The target is a RadC-like JAB domain-containing protein from Microbacteriaceae, and the starting design is a 64-residue minibinder. All structures and binding effects here come from computational prediction, not laboratory testing.

Target sequence: MVLHSLRASSYEATAGAQHGGMTSLEADELRQIPLDSDAAVQARVEHLIGAACRRQWWMLLLDEAGRQIPLIIPMADYPKTPNGGAAGLLAARVAETVYETGAAQAIFVWERPGGHRVSHLDRSWARALAAACADAGVSVRAQLISHDDGVRWVAPDDLL

Starting binder sequence: MLIAVFYIDFETDKSKIITDKDIESIKDNGDGTVTVTDKDGDKVTVEIDIIDGFKVISPYKIDN

Predicted starting complex, target first:
Amino acid sequence: MVLHSLRASSYEATAGAQHGGMTSLEADELRQIPLDSDAAVQARVEHLIGAACRRQWWMLLLDEAGRQIPLIIPMADYPKTPNGGAAGLLAARVAETVYETGAAQAIFVWERPGGHRVSHLDRSWARALAAACADAGVSVRAQLISHDDGVRWVAPDDLL
Amino acid sequence: MLIAVFYIDFETDKSKIITDKDIESIKDNGDGTVTVTDKDGDKVTVEIDIIDGFKVISPYKIDN
């Protein structure tokens, strides 16, 4: 199942429907559903992103009601490990995006090749970004890993 | 249209964000990209794609 159908030829046939009418019926239904449980968040990330086919960071945004704001921001060119400034730079851009979109919370997805276990590298980035976001006043609803076989939740204990 | 566009170059520590209040113009390039010009004349080209009605806005690398 092609779960990262961005720019991919397997994107739904309606992908050729252009930018006009971008609020499809399915999209309206997805936006109306609050993500008010961890299971709902995981299911949404599995639906939109799914198993890894590249190395890419993703940000999804939720409003005050827990509904997904219809703007997703990917970024592929982040370093293998966070340095002292990299997570801060990213968190600052996240904070401004949250403010400008009227979001209440952000969700981060770390898509990368590999297995379902949280690696040392996964932990270093997830911990650094969570800390930098807390310093910037950003509420992080969840972090997840998109790996070869699906999507895995990153629990607070994983970041110790 | 709500736009929040950012770009981060982690090798040089350069970063930029352009939001609605800073935008001077928006040009649809006709190829799935949009060039945003801010009030200082700086330009950022972004790729916009659609997944299930969600806009996916990713920084497009711009030659110097």

The binder's first two strands lie against the target helix bearing Leu89 and Arg93, with binder Phe6 and Ile8 supplying hydrophobic contacts and Phe10 on the adjoining loop. Its sixth strand, which carries Phe54, forms backbone hydrogen bonds with target Pro70 and Ile72. Each round mutates the template, the best binder so far, and is judged against it.

## Round 1

Does Ser15Met with Glu47Val weaken or strengthen association with the target?

It is predicted to weaken it greatly. In the template, Ser15 on the second strand hydrogen-bonds to target Arg93, and Glu47 on the fifth forms a salt bridge with target Arg7. Neither new side chain can keep those bonds, but the variant cannot be placed reliably, and either mutation could be responsible.

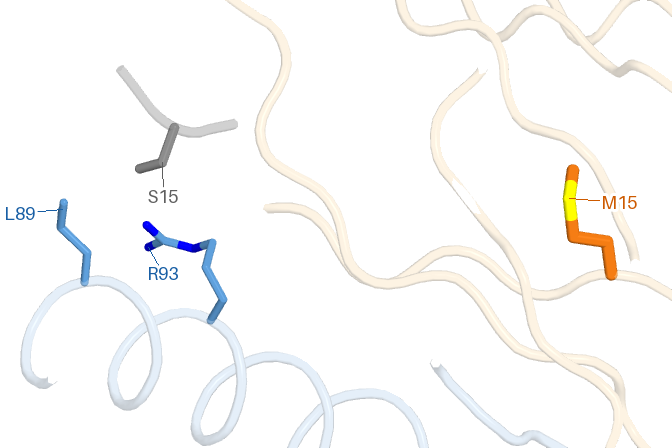
Ser15Met overlaid on the template's pose near target Leu89 and Arg93, with the old side chain gray, the new one orange and target residues blue. Here and below, any dashes link polar atoms that lie close in one sampled model; the description keeps to bonds found in a majority of the models.

## Round 2

How do Phe6Gly and Ile17Tyr alter the interaction?

The modelled interaction is sharply diminished, with no dependable pose. Phe6 rests against target Trp57, Ile73, Leu90 and Arg93, and Ile17 against target Glu96. Glycine may leave a cavity and loosen the first strand, although the bulkier tyrosine could also contribute.

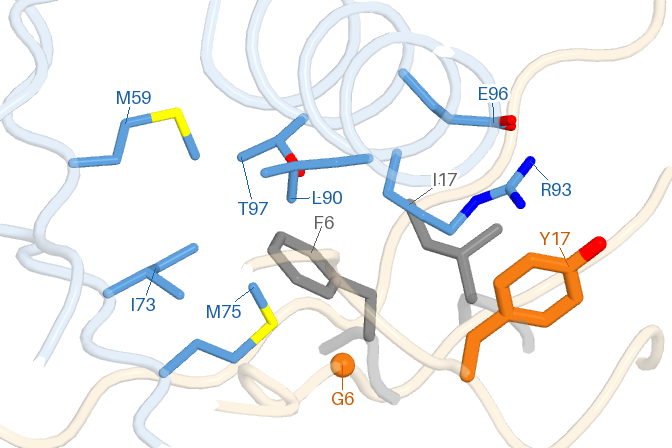
Phe6Gly and Ile17Tyr overlaid on the template's pose near target Ile73, Leu90, Arg93 and Glu96.

## Round 3

Can I order Phe10Val with Ile50Tyr without worrying about losing binding?

No, predicted binding drops steeply, and the variant's placement is uncertain. Phe10 contacts target Met75, Asp77, Tyr78, Pro79 and Ala86, whereas Ile50 only grazes target Tyr11. Valine is plausibly too short for that patch, though its effect is not isolated.

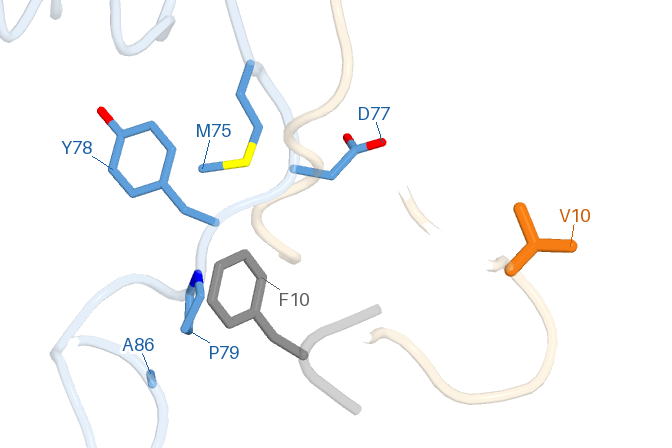
Phe10Val overlaid on the template's pose near target Met75, Tyr78 and Pro79.

## Round 4

What do Phe10Leu and Ser15Thr do to binding?

They severely impair predicted binding, leaving no trustworthy pose. Leucine lacks the flat ring that Phe10 sets against target Tyr78 and Pro79. Threonine keeps a hydroxyl but adds a methyl beside target Arg93. Both changes look conservative, yet at least one seems poorly tolerated.

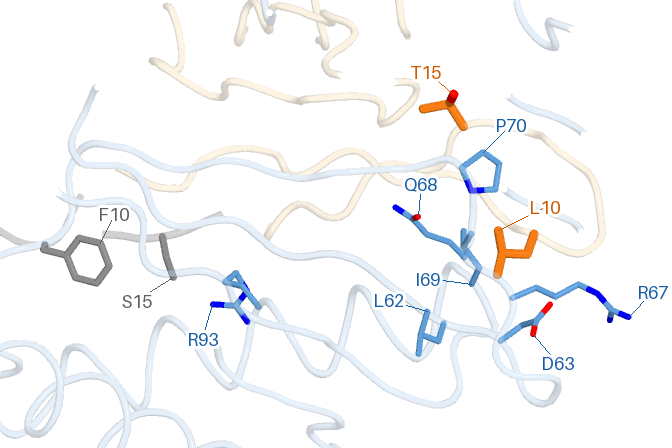
Phe10Leu and Ser15Thr overlaid on the template's pose, with target residues including Gln68, Pro70 and Arg93.

## Round 5

Is Phe6Met worth synthesizing if my goal is tighter binding?

Yes, predicted binding is far better, and this becomes the template. Met6 keeps the contacts with target Trp57, Ile73 and Arg93 while trading Leu90 for Met75. Binder Ile8 gains target Met75 and binder Phe10 gains target Leu89, although binder Ile57 loses its backbone bond to target Ile72. A flexible hydrophobic chain probably lets this region settle more snugly than a rigid ring does.

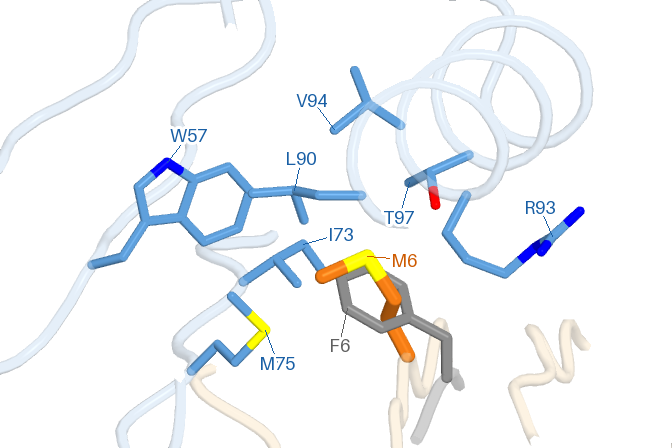
Phe6Met among target Trp57, Ile73, Met75, Leu90 and Arg93.

## Round 6

Does Gly32Trp with Asp52Val weaken or strengthen the association?

The computed association is much weaker, with no credible pose. Asp52, in a loop, hydrogen-bonds to target His47 and touches target Leu30; valine cannot make that bond. Gly32 has no consistent target contact, but tryptophan could strain its loop, so the cause remains open.

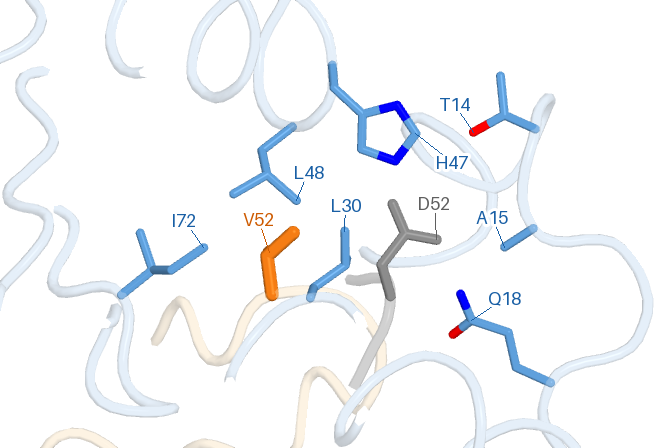
Asp52Val overlaid on the template's pose near target Leu30, His47 and Leu48.

## Round 7

How do Met1Glu and Ala4Val change the interaction?

The predicted interaction is enhanced, and both mutations join the template. Ala4, on the first strand, only brushes the target, while Val4 sits firmly against target Leu71 and Ile73. Glu1 gives up methionine's contacts with target Leu71 and Thr101, but binder Leu2 picks up Thr101. Fuller hydrophobic packing by valine is a plausible, unisolated explanation.

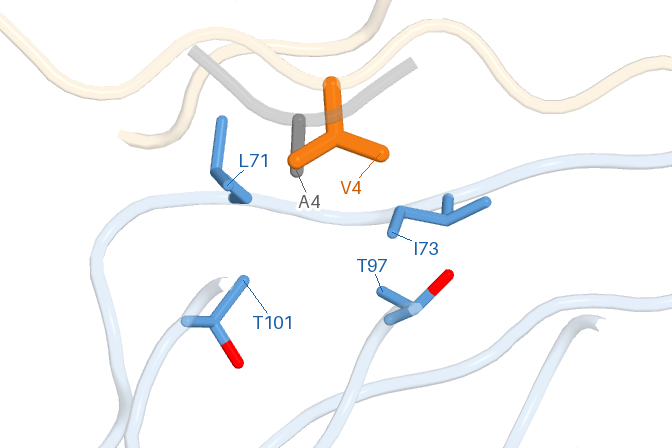
Ala4Val beside target Leu71, Ile73, Thr97 and Thr101.

## Round 8

Can I order Ile51Lys with Lys55Leu without risking binding?

Yes, binding is expected to hold about steady, though the template stays as it is. Ile51 hardly reaches target Leu48, while Lys51 lies against it and hydrogen-bonds to its backbone. Leu55 keeps the backbone bonds to target Pro70 and Ile72 and adds contact with Leu71. These extra contacts bring no clear predicted gain.

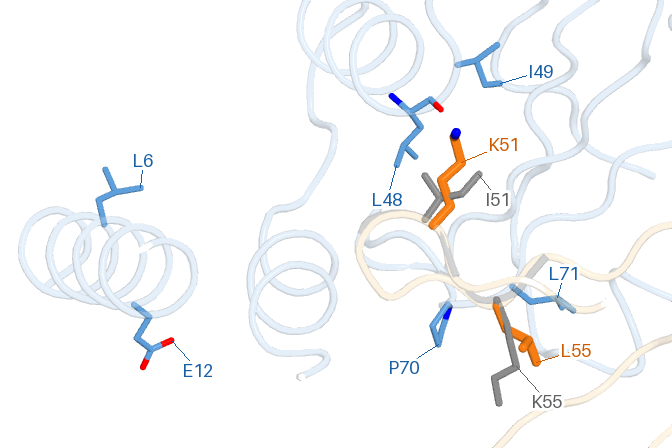
Ile51Lys and Lys55Leu near target Leu48, Pro70 and Leu71.

## Round 9

What does Phe54Ile do to binding?

It impairs modelled binding, so Phe54 stays. Isoleucine retains target Leu48, Pro70 and Ile72 and adds Leu71, but loses Arg31, Gln68 and Ile69. This broad site seems to need the ring's reach.

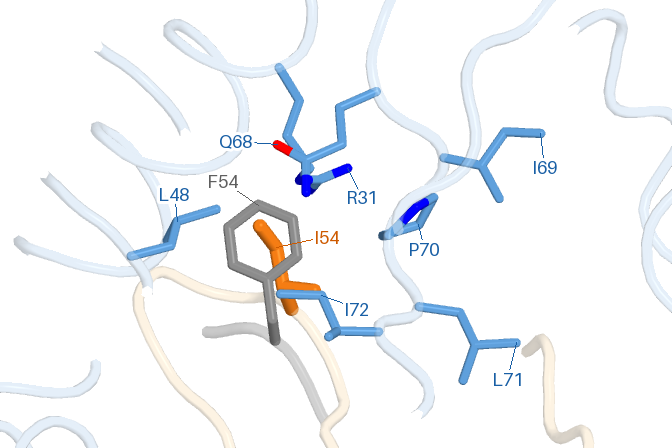
Phe54Ile among target Arg31, Leu48, Gln68, Ile69 and Ile72.

## Round 10

Is Glu47Ile with Lys55Leu worth making for tighter binding?

Yes, predicted binding improves, and both mutations enter the template. Leu55 again preserves the backbone bonds and adds hydrophobic contact with target Leu71. Position 47 makes no lasting target contact before or after. Since Lys55Leu gave no clear gain alongside Ile51Lys, it cannot take sole credit.

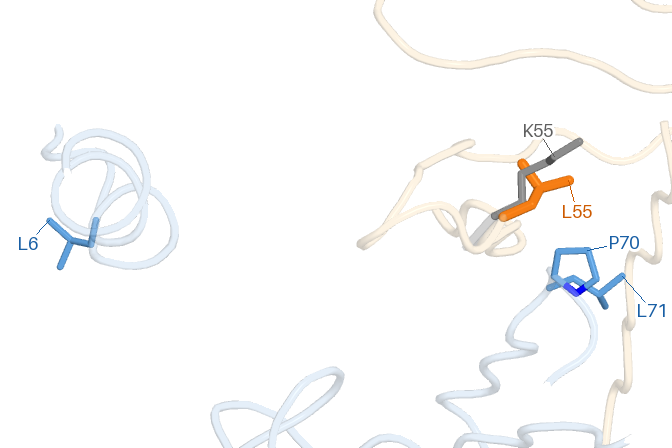
Lys55Leu beside target Leu6, Pro70 and Leu71.

## Round 11

Does Ile3Leu weaken or strengthen the association?

It weakens it in the prediction. Neither side chain at this loop position holds a contact with the target, but neighbouring binder Leu2 loses target Leu71. The effect may therefore be indirect, through the shape of the binder's N-terminus.

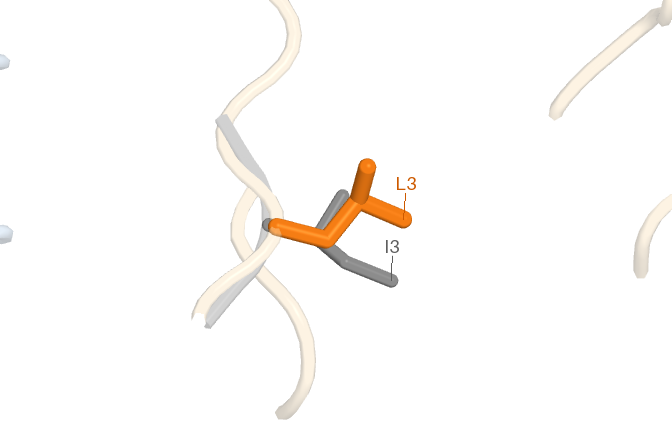
Ile3Leu, with no target residue close enough to draw.

## Round 12

How do Ile3Leu and Val46Ala affect the interaction?

The computed interaction is diminished. Leu3 now skims target Leu6 and Leu71, while position 46, on the fifth strand, has no stable target contact either way. The contacts do not explain the decline, although it agrees with the result for Ile3Leu alone.

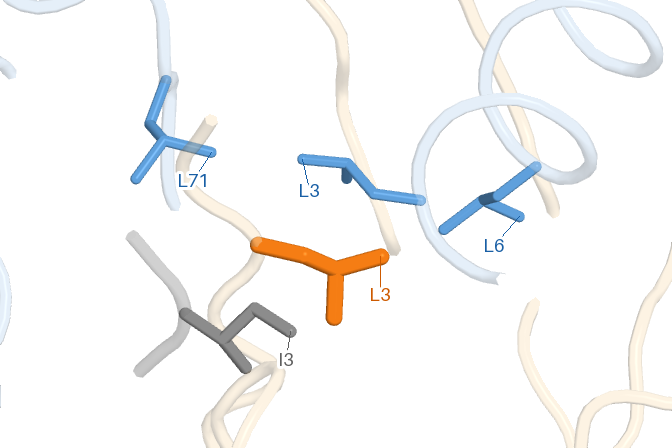
Ile3Leu near target Leu3, Leu6 and Leu71.

## Round 13

Can I order Leu55Phe with Ile57Val and expect to keep binding?

No, binding is predicted to drop. Phe55 maintains the backbone bonds but loses leucine's contact with target Leu71. Val57, like Ile57, only grazes target Ile72 and Pro74. The ring may fit less well, though the valine could also matter.

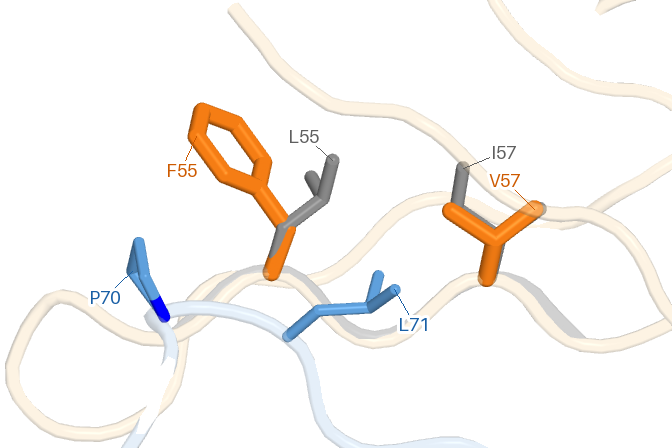
Leu55Phe and Ile57Val, with target Pro70 and Leu71.

## Round 14

What do Phe54Val and Leu55Ala do to binding?

They impair predicted binding heavily. Val54 touches target Pro70, Leu71 and Ile72 but no longer Arg31, Leu48, Gln68 or Ile69. Ala55 loses target Leu71 and the backbone bond to Pro70. Shrinking both side chains probably undermines the sixth strand's hold.

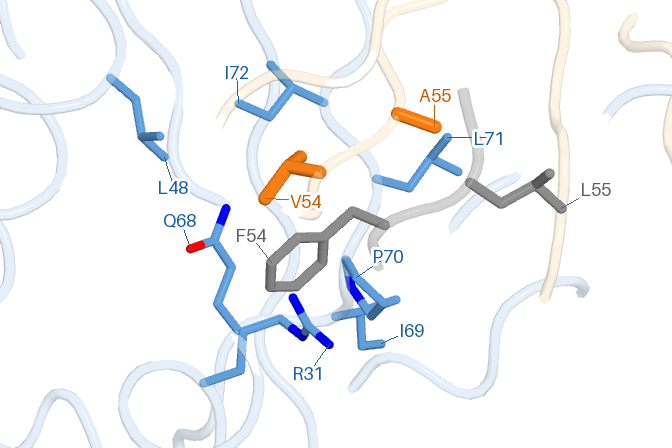
Phe54Val and Leu55Ala near target Arg31, Leu48, Pro70 and Leu71.

## Round 15

Is Asp13Asn worth synthesizing for tighter binding?

Probably not; predicted binding is about the same, and Asp13 stays. Both side chains lie against target Leu89 from the second strand, suggesting that the negative charge matters little here.

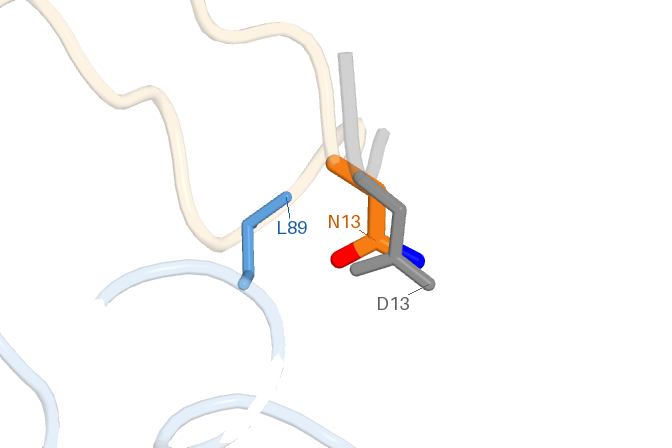
Asp13Asn beside target Leu89.

## Round 16

Does Asp13Leu with Lys61Glu weaken or strengthen the association?

It is predicted to weaken it greatly, and the pose moves. Leu13 loses target Leu89, as does binder Phe10. Glu61 loses the salt bridge that Lys61 makes from its loop to target Asp77. Repulsion between the two acids is plausible, but the leucine may share responsibility.

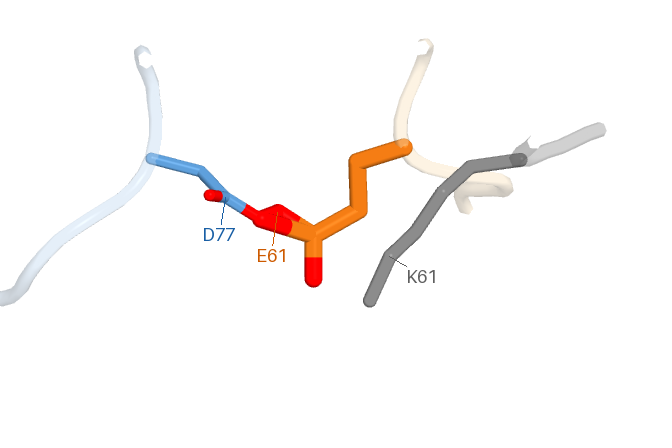
Lys61Glu near target Asp77.

## What the predictions favor

The best design carries Met1Glu, Ala4Val, Phe6Met, Glu47Ile and Lys55Leu. It has a confidently modelled interface and is predicted to bind far better than the start.

Final binder sequence: ELIVVMYIDFETDKSKIITDKDIESIKDNGDGTVTVTDKDGDKVTVIIDIIDGFLVISPYKIDN

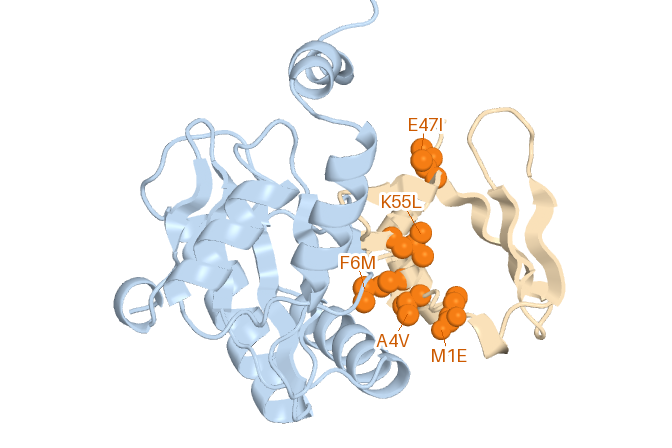
The final complex, with the target pale blue, the binder pale orange and side chains changed from the start as orange spheres.

The predictions favor hydrophobic side chains fitted to each site. The clearest evidence, from single mutations, supports flexible Met6 against target Trp57 and Ile73, aromatic Phe54 between target Arg31, Leu48 and Ile69, and isoleucine over leucine at binder position 3.

Paired mutations suggest keeping Val4 and Leu55 against target Leu71, Phe10 against target Tyr78 and Pro79, and the backbone pairing with target Pro70 and Ile72. They likewise favor polar partners for the target's polar groups: binder Ser15 for Arg93, Asp52 for His47 and Lys61 for Asp77. Binder position 13 accepts aspartate or asparagine.

The changes to avoid, on these predictions, are shrinking binder position 10 or 54, stripping the side chain from position 6, and placing an acid opposite target Asp77.